Interviewer: The target is a putative pterin-4-alpha-carbinolamine dehydratase: MNRLSASERQAALRELPGWLELEEREAIGRSYQFKDFSEAFGFMTRVALAAEKADHHPEWRNVYRTVDVVLTTHDAGGVTERDVKLAKAMDAIAERCGAR

The starting binder is a nanobody: QWQLVESGGGLVQAGGSLRLSCTASGRIFSIKAMGWYRQTAGNEREWVAYIERDGSTDYADSVKGRFTISRDNAKNTVYLQMNSLKPEDTAVYYCAAYLFSLRWGLGRAGVLSWGQGTPVTVSS

Modelled complex:
């Protein structure tokens, strides 16, 4: 699994407008806001199924209607295509769950 | 795209006070917390204080009771009021912005962006 170059990351992030690179860590992150806990948990449940199928899992935290996510590939020491693919899936699922 | 601009540093006698400011611009709606670190030459940046968007605060033990962090949401500005200053408070003070609440516990690893720093010198 290959770490994306800086140009590859920039190209990927142009398709991921809600995601930002962390300054102190080779990772991308996003915060999602849902209408209520039910929608936030539904989002996490759907993402969990997608993550298990992809064998790639987020670092994430839920408090009430907020889900905070960090994506990185530990084995590669940085951001890979698996992170980008999961981020895109999460954005699509979040849209269906009414996220902001 | 994040800009953090610190101000308010300078030279002050021990026992004196300074107020630092940090103003954020850019994608500020994504920022959940802001804080201050400080750095002396040859050392890593040391965490000083943070403030959450909801106003909750926390401080390093070395500054508790002497420093107060506050925010003005209308101005997108965070302040660090530093009282009872000691020579060991001498450092370059850096503003930090965080993408997530510090309650997650990511610490420095969760920093989204840094300011350029404002030097503070406390003379004996």
């Amino acid at each position: 699994m290959n770490r994306l170059s800086a140009s590859e990351r920039q190209a990927a992030l142009r398709e991921l407008p809600g995601w930002l690179e962390l300054e102190e860590r080779e990772a991308i992150g996003r915060s999602y806001q849902f209408k209520d806990f039910s929608e936030a948990f539904g989002f996490m449940t759907r993402v969990a199924l997608a993550a298990e199928k992809a064998d790639h899992h987020p670092e994430w935290r839920n408090v009430y209607r907020t889900v905070d996510v960090v994506l990185t590939t530990h084995d590669a020491g940085g951001v890979t295509e698996r992170d980008v693919k999961l981020a895109k899936a999460m954005d699509a699922i979040a849209e269906r769950c009414g996220a902001r | 795209q994040w800009q953090l601009v610190e101000s308010g540093g300078g030279l002050v006698q021990a026992g004196g006070s300074l107020r630092l400011s940090c103003t954020a611009s850019g994608r500020i709606f994504s920022i959940k917390a802001m804080g201050w670190y400080r750095q002396t030459a040859g050392n890593e940046r040391e965490w000083v204080a943070y403030i959450e968007r909801d106003g909750s605060t926390d401080y390093a033990d070395s500054v508790k009771g002497r420093f107060t962090i506050s925010r003005d949401n209308a101005k997108n500005t965070v302040y660090l009021q530093m009282n009872s200053l000691k020579p060991e408070d001498t450092a370059v003070y850096y503003c930090a912005a965080y993408l997530f609440s510090l309650r997650w516990g990511l610490g420095r690893a969760g920093v989204l962006s840094w300011g350029q720093g404002t030097p503070v010198t406390v003379s004996s």

Where do they meet?

Designer: On target strands that include Gly29 to Ser31, Trp60, Arg61 and Asp68 to Val70, and on a loop containing Leu20 to Glu24. The nanobody mainly uses its third binding loop, CDR3. Numbering is sequential along each chain, without an antibody scheme. Every structure and outcome here is computed rather than measured.

Interviewer: What does L112N do in CDR3?

Designer: Predicted binding is far weaker. Binder Leu112 rests against target Leu20, whereas the asparagine mutant cannot be placed reliably. A polar amide probably makes a poor partner for that greasy side chain.

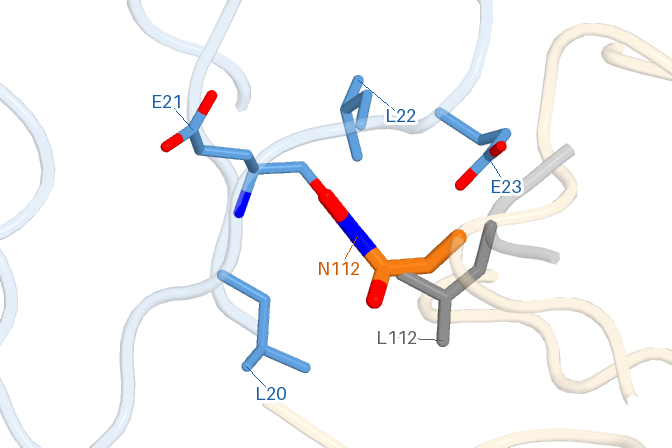
L112N beside target Leu20 to Glu23, with the old side chain gray, the new one orange and target residues blue. Throughout, dashed lines are the polar contacts of just the one model drawn; only those that persist from model to model count as bonds in the text.

Interviewer: And L112F?

Designer: That mutant ranks higher and becomes the parent sequence, the basis for comparison. Phenylalanine keeps the contact with target Leu20, while binder Leu99 gains target Leu22 and binder Trp114 gains target Glu23. The larger hydrophobic group may seat the nanobody better against this loop.

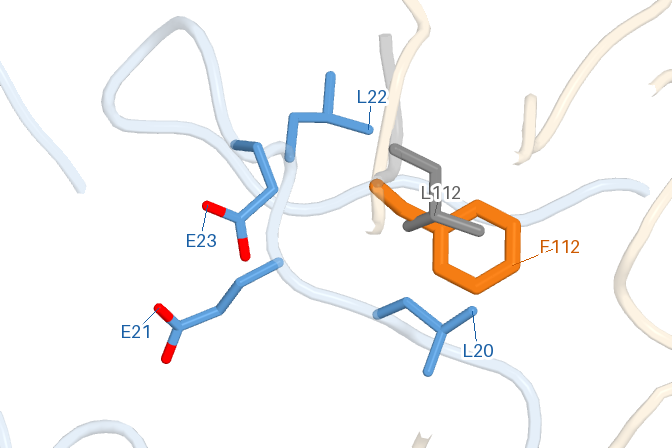
L112F with target Leu20 to Glu23.

Interviewer: How about L99P, also in CDR3?

Designer: It is a large predicted loss. Leucine lies against target Leu22 and Gly29; with proline, no convincing complex emerges. Proline has less reach and may also distort the backbone.

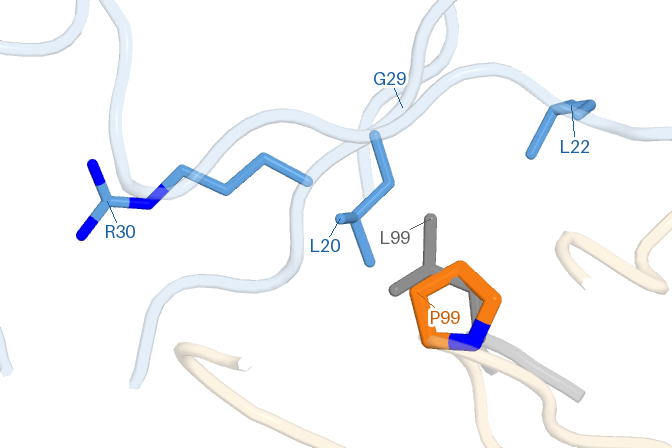
L99P with target Leu20, Leu22, Gly29 and Arg30.

Interviewer: What about L99T?

Designer: It also ranks far lower, with an uncertain binding position. Threonine lacks proline's backbone constraint, so the shared problem is probably losing leucine's hydrophobic reach toward target Leu22 and Gly29.

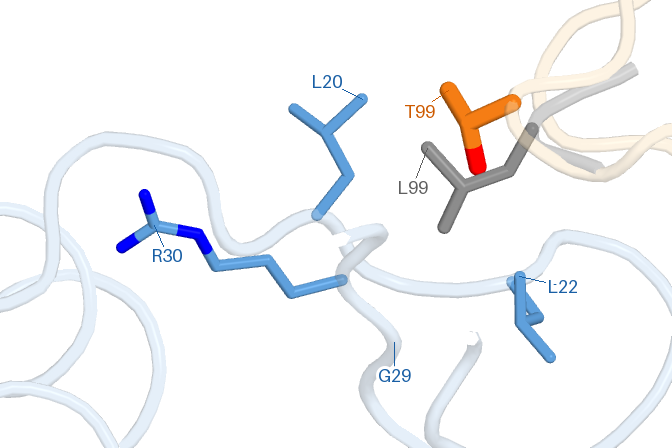
L99T laid onto the parent's pose, with target Leu20, Leu22, Gly29 and Arg30.

Interviewer: What happens with G110L?

Designer: This mutant is expected to be a much weaker binder. The CDR3 glycine only grazes target Leu22, and leucine leaves no dependable pose. There may be no room for a side chain, or the loop may need glycine's flexibility.

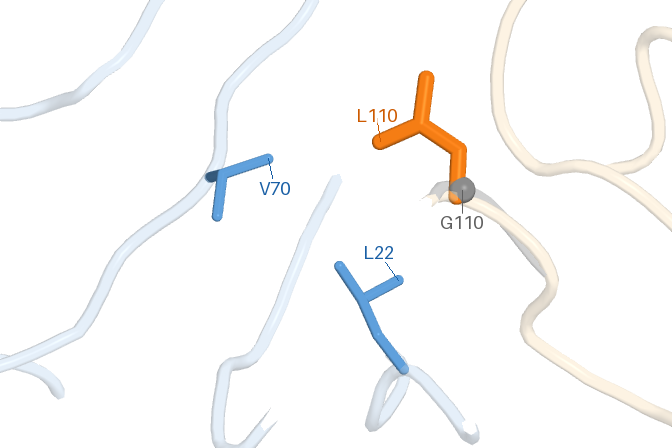
G110L with target Leu22 and Val70.

Interviewer: And F100L?

Designer: It is predicted to be very harmful. The CDR3 phenylalanine spans target Gly29, Arg30, Ser31, Asp68 and Val70, and the mutant has no clear placement. Leucine is hydrophobic too, but probably cannot cover these strands as a flat ring does.

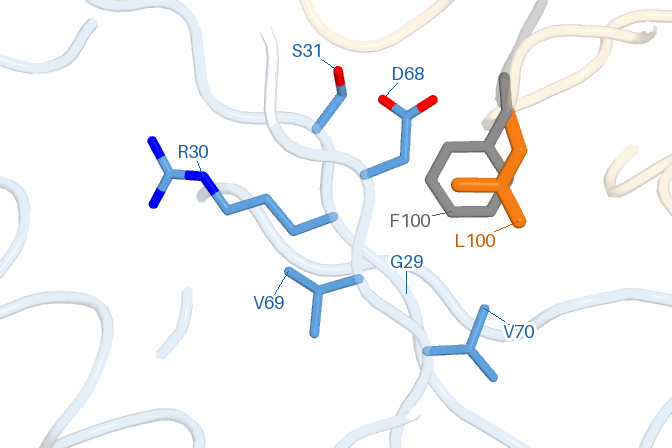
F100L with target Gly29 to Ser31 and Asp68 to Val70.

Interviewer: How does F112H fare?

Designer: It ranks far lower. Phenylalanine's contact with target Leu20 gives way to an uncertain complex. Histidine is aromatic but more polar, so, taken with asparagine, it suggests that hydrophobicity matters more here than simply having a ring.

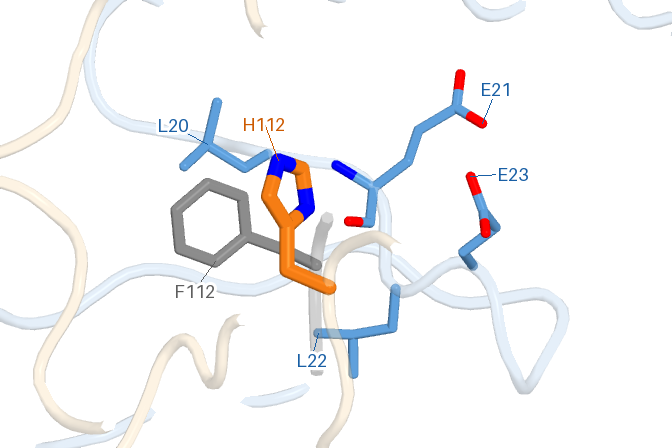
F112H with target Leu20 to Glu23.

Interviewer: What does R108E do?

Designer: Predicted binding is much weaker. Arg108 in CDR3 forms a salt bridge with target Glu24, and the mutant finds no reliable fit. Glutamate would put two negative charges together, which probably repel.

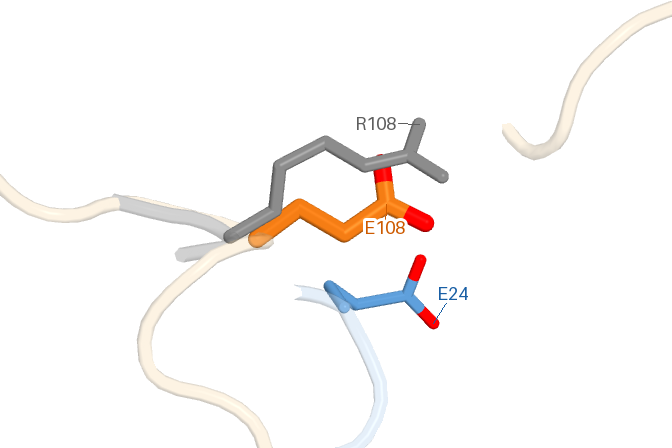
R108E with target Glu24.

Interviewer: What about R103S and G107P together in CDR3?

Designer: The pair ranks lower. Arg103 brushes target Arg61, while serine has no lasting contact, nor does either residue at 107. Binder Trp104 gains a backbone hydrogen bond to Arg61 but loses target Trp60 and Val70, and binder Leu99 loses target Leu22. The loop may be reshaped, though neither mutation can be blamed alone.

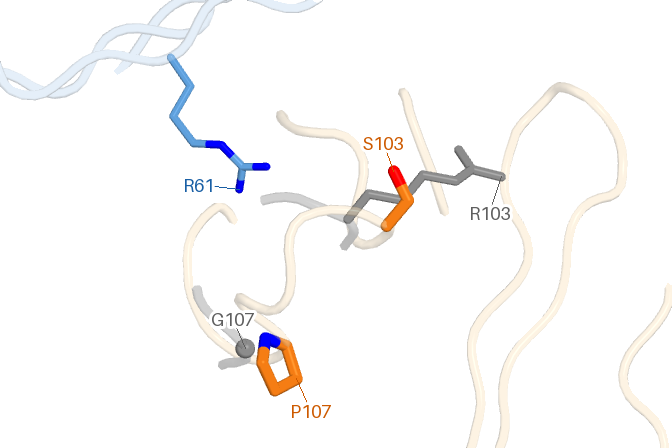
R103S and G107P with target Arg61.

Interviewer: And R27W in CDR1, combined with R108S?

Designer: That is a large predicted loss, with no trustworthy pose. Binder Arg27 only skims target Pro17 to Leu20, while serine at 108 cannot form the salt bridge to target Glu24. Losing that bridge would fit the R108E result, but the tryptophan may contribute too.

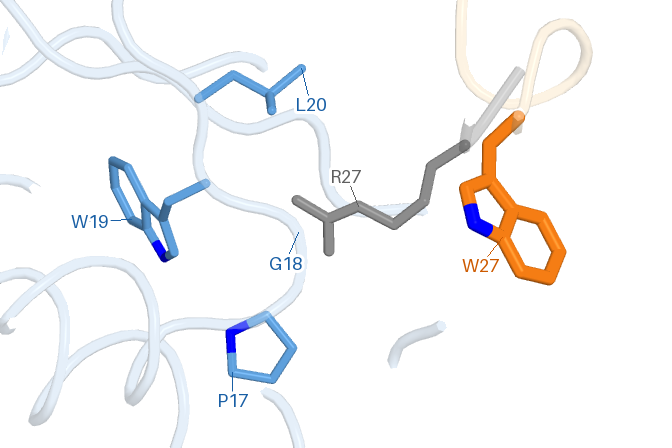
R27W laid onto the parent's pose, with target Pro17 to Leu20.

Interviewer: What about R103T alone?

Designer: It is predicted to be harmless, ranking about the same, and is not carried forward. Threonine replaces a glancing contact with target Arg61 with a hydrogen bond. That bond may merely compensate for bonds lost to water.

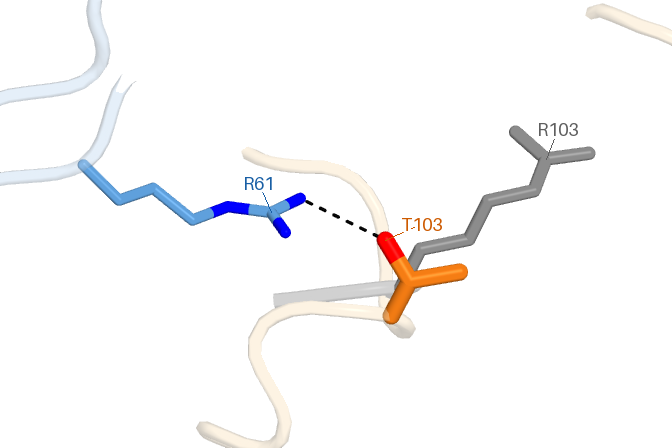
R103T with target Arg61.

Interviewer: How does K32R in CDR1 do?

Designer: It is expected to be a stronger binder and becomes the parent sequence. Arginine keeps lysine's hydrogen bond to target Ser31 and adds a salt bridge to target Asp68, although binder Trp2 loses target Leu20. Its broad charged tip probably serves both partners at once.

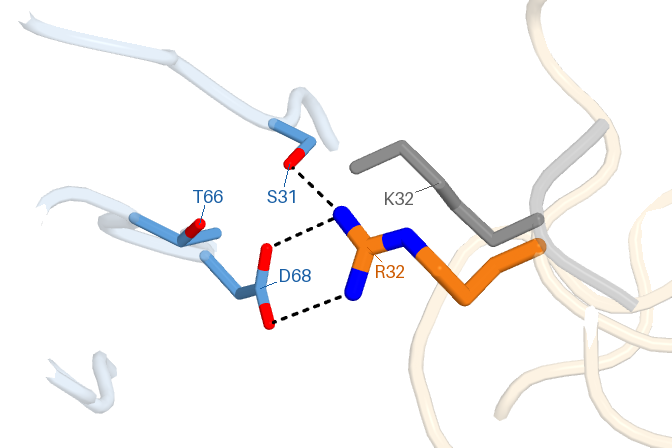
K32R with target Ser31, Thr66 and Asp68.

Interviewer: And F29S in CDR1 with A109K in CDR3?

Designer: Together they give a predicted gain, and both join the parent sequence. Binder Phe29 has no persistent contact, and serine just brushes target Arg100. Alanine and lysine at 109 both only graze target Leu22 and Glu24. These contacts do not explain the gain, and neither mutation can take sole credit.

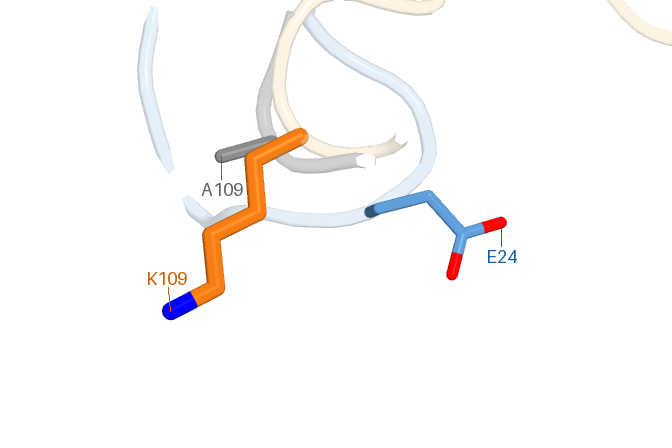
A109K with target Glu24.

Interviewer: What happens with R32L?

Designer: It ranks far lower. Leucine gives up both the hydrogen bond to target Ser31 and the salt bridge to Asp68. Binder Phe100 gains target Arg30, but binder Arg27 and Leu99 lose target Leu20 and Leu22, respectively. This polar patch seems to need a positively charged hydrogen bond donor.

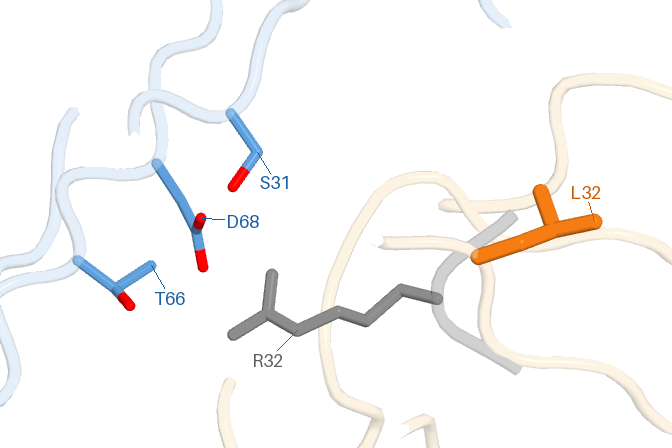
R32L with target Ser31, Thr66 and Asp68.

Interviewer: What about S30Y in CDR1?

Designer: Predicted binding is essentially unchanged, so the parent sequence keeps serine. Tyrosine lies against target Gly18 and Leu20, where serine scarcely reaches Leu20. Added contact alone does not guarantee a gain.

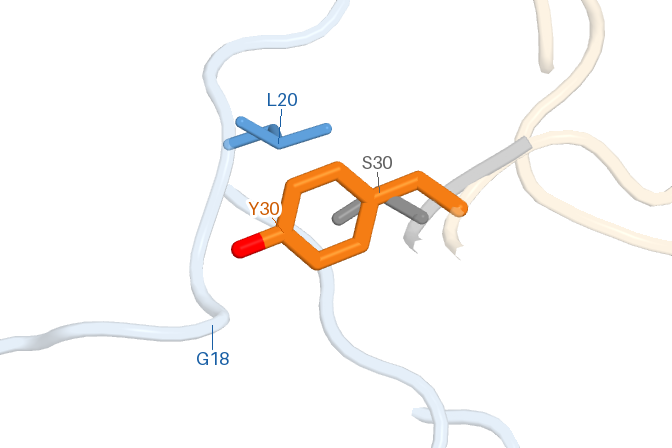
S30Y with target Gly18 and Leu20.

Interviewer: And F112R?

Designer: It is predicted to be very harmful. Arginine leaves target Leu20, only brushing Glu23, and the nanobody shifts. Binder Trp2, Arg27 and Trp104 find new contacts, but Arg32 loses its salt bridge, Leu99 loses target Leu22 and Phe100 loses target Gly29. As with asparagine and histidine, polarity here appears to unsettle the interface.

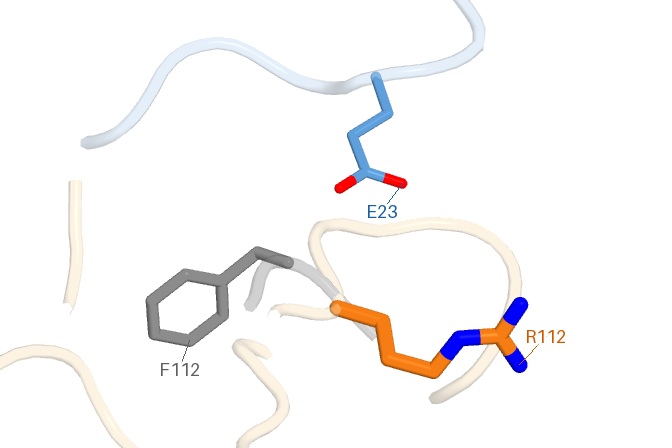
F112R with target Glu23, the old binder laid onto the new pose.

Interviewer: Which design ranks highest overall?

Designer: The one carrying F29S, K32R, A109K and L112F: QWQLVESGGGLVQAGGSLRLSCTASGRISSIRAMGWYRQTAGNEREWVAYIERDGSTDYADSVKGRFTISRDNAKNTVYLQMNSLKPEDTAVYYCAAYLFSLRWGLGRKGVFSWGQGTPVTVSS

It ranks far higher than the start, and its predicted interface is moderately confident.

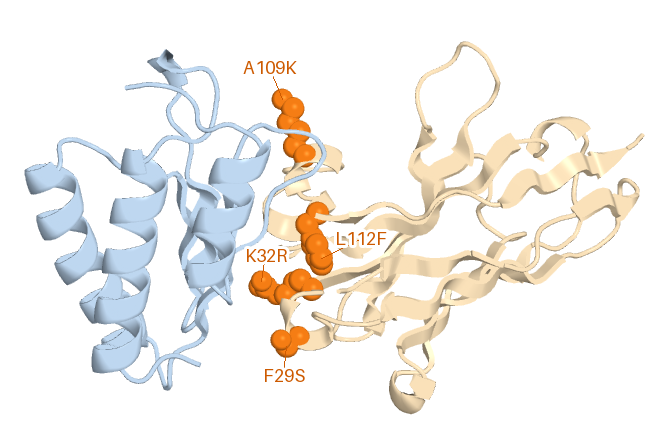
The whole final complex, with the target pale blue, the binder pale orange and side chains that differ from the start as orange spheres.

Interviewer: So what does this target want from a binder?

Designer: The predictions favor hydrophobic CDR3 side chains: Phe112 against target Leu20, Leu99 against Leu22 and Gly29, and the Phe100 ring across the strands. They also favor arginines at binder positions 32 and 108, paired with target Asp68 and Glu24.

Binder Trp104 covers target Trp60, Arg61, Asp68 and Val70, binder Val111 pairs its backbone with that of target Glu23, and framework Trp114 hydrogen bonds to target Glu24, though no mutant tests these directly.

Binder positions 30 and 103 tolerate tyrosine and threonine, respectively. The predictions disfavor polar residues at 112, shorter side chains at 99, and leucine in place of the ring at 100, the glycine at 110 or the arginine at 32, as well as a negative charge at 108.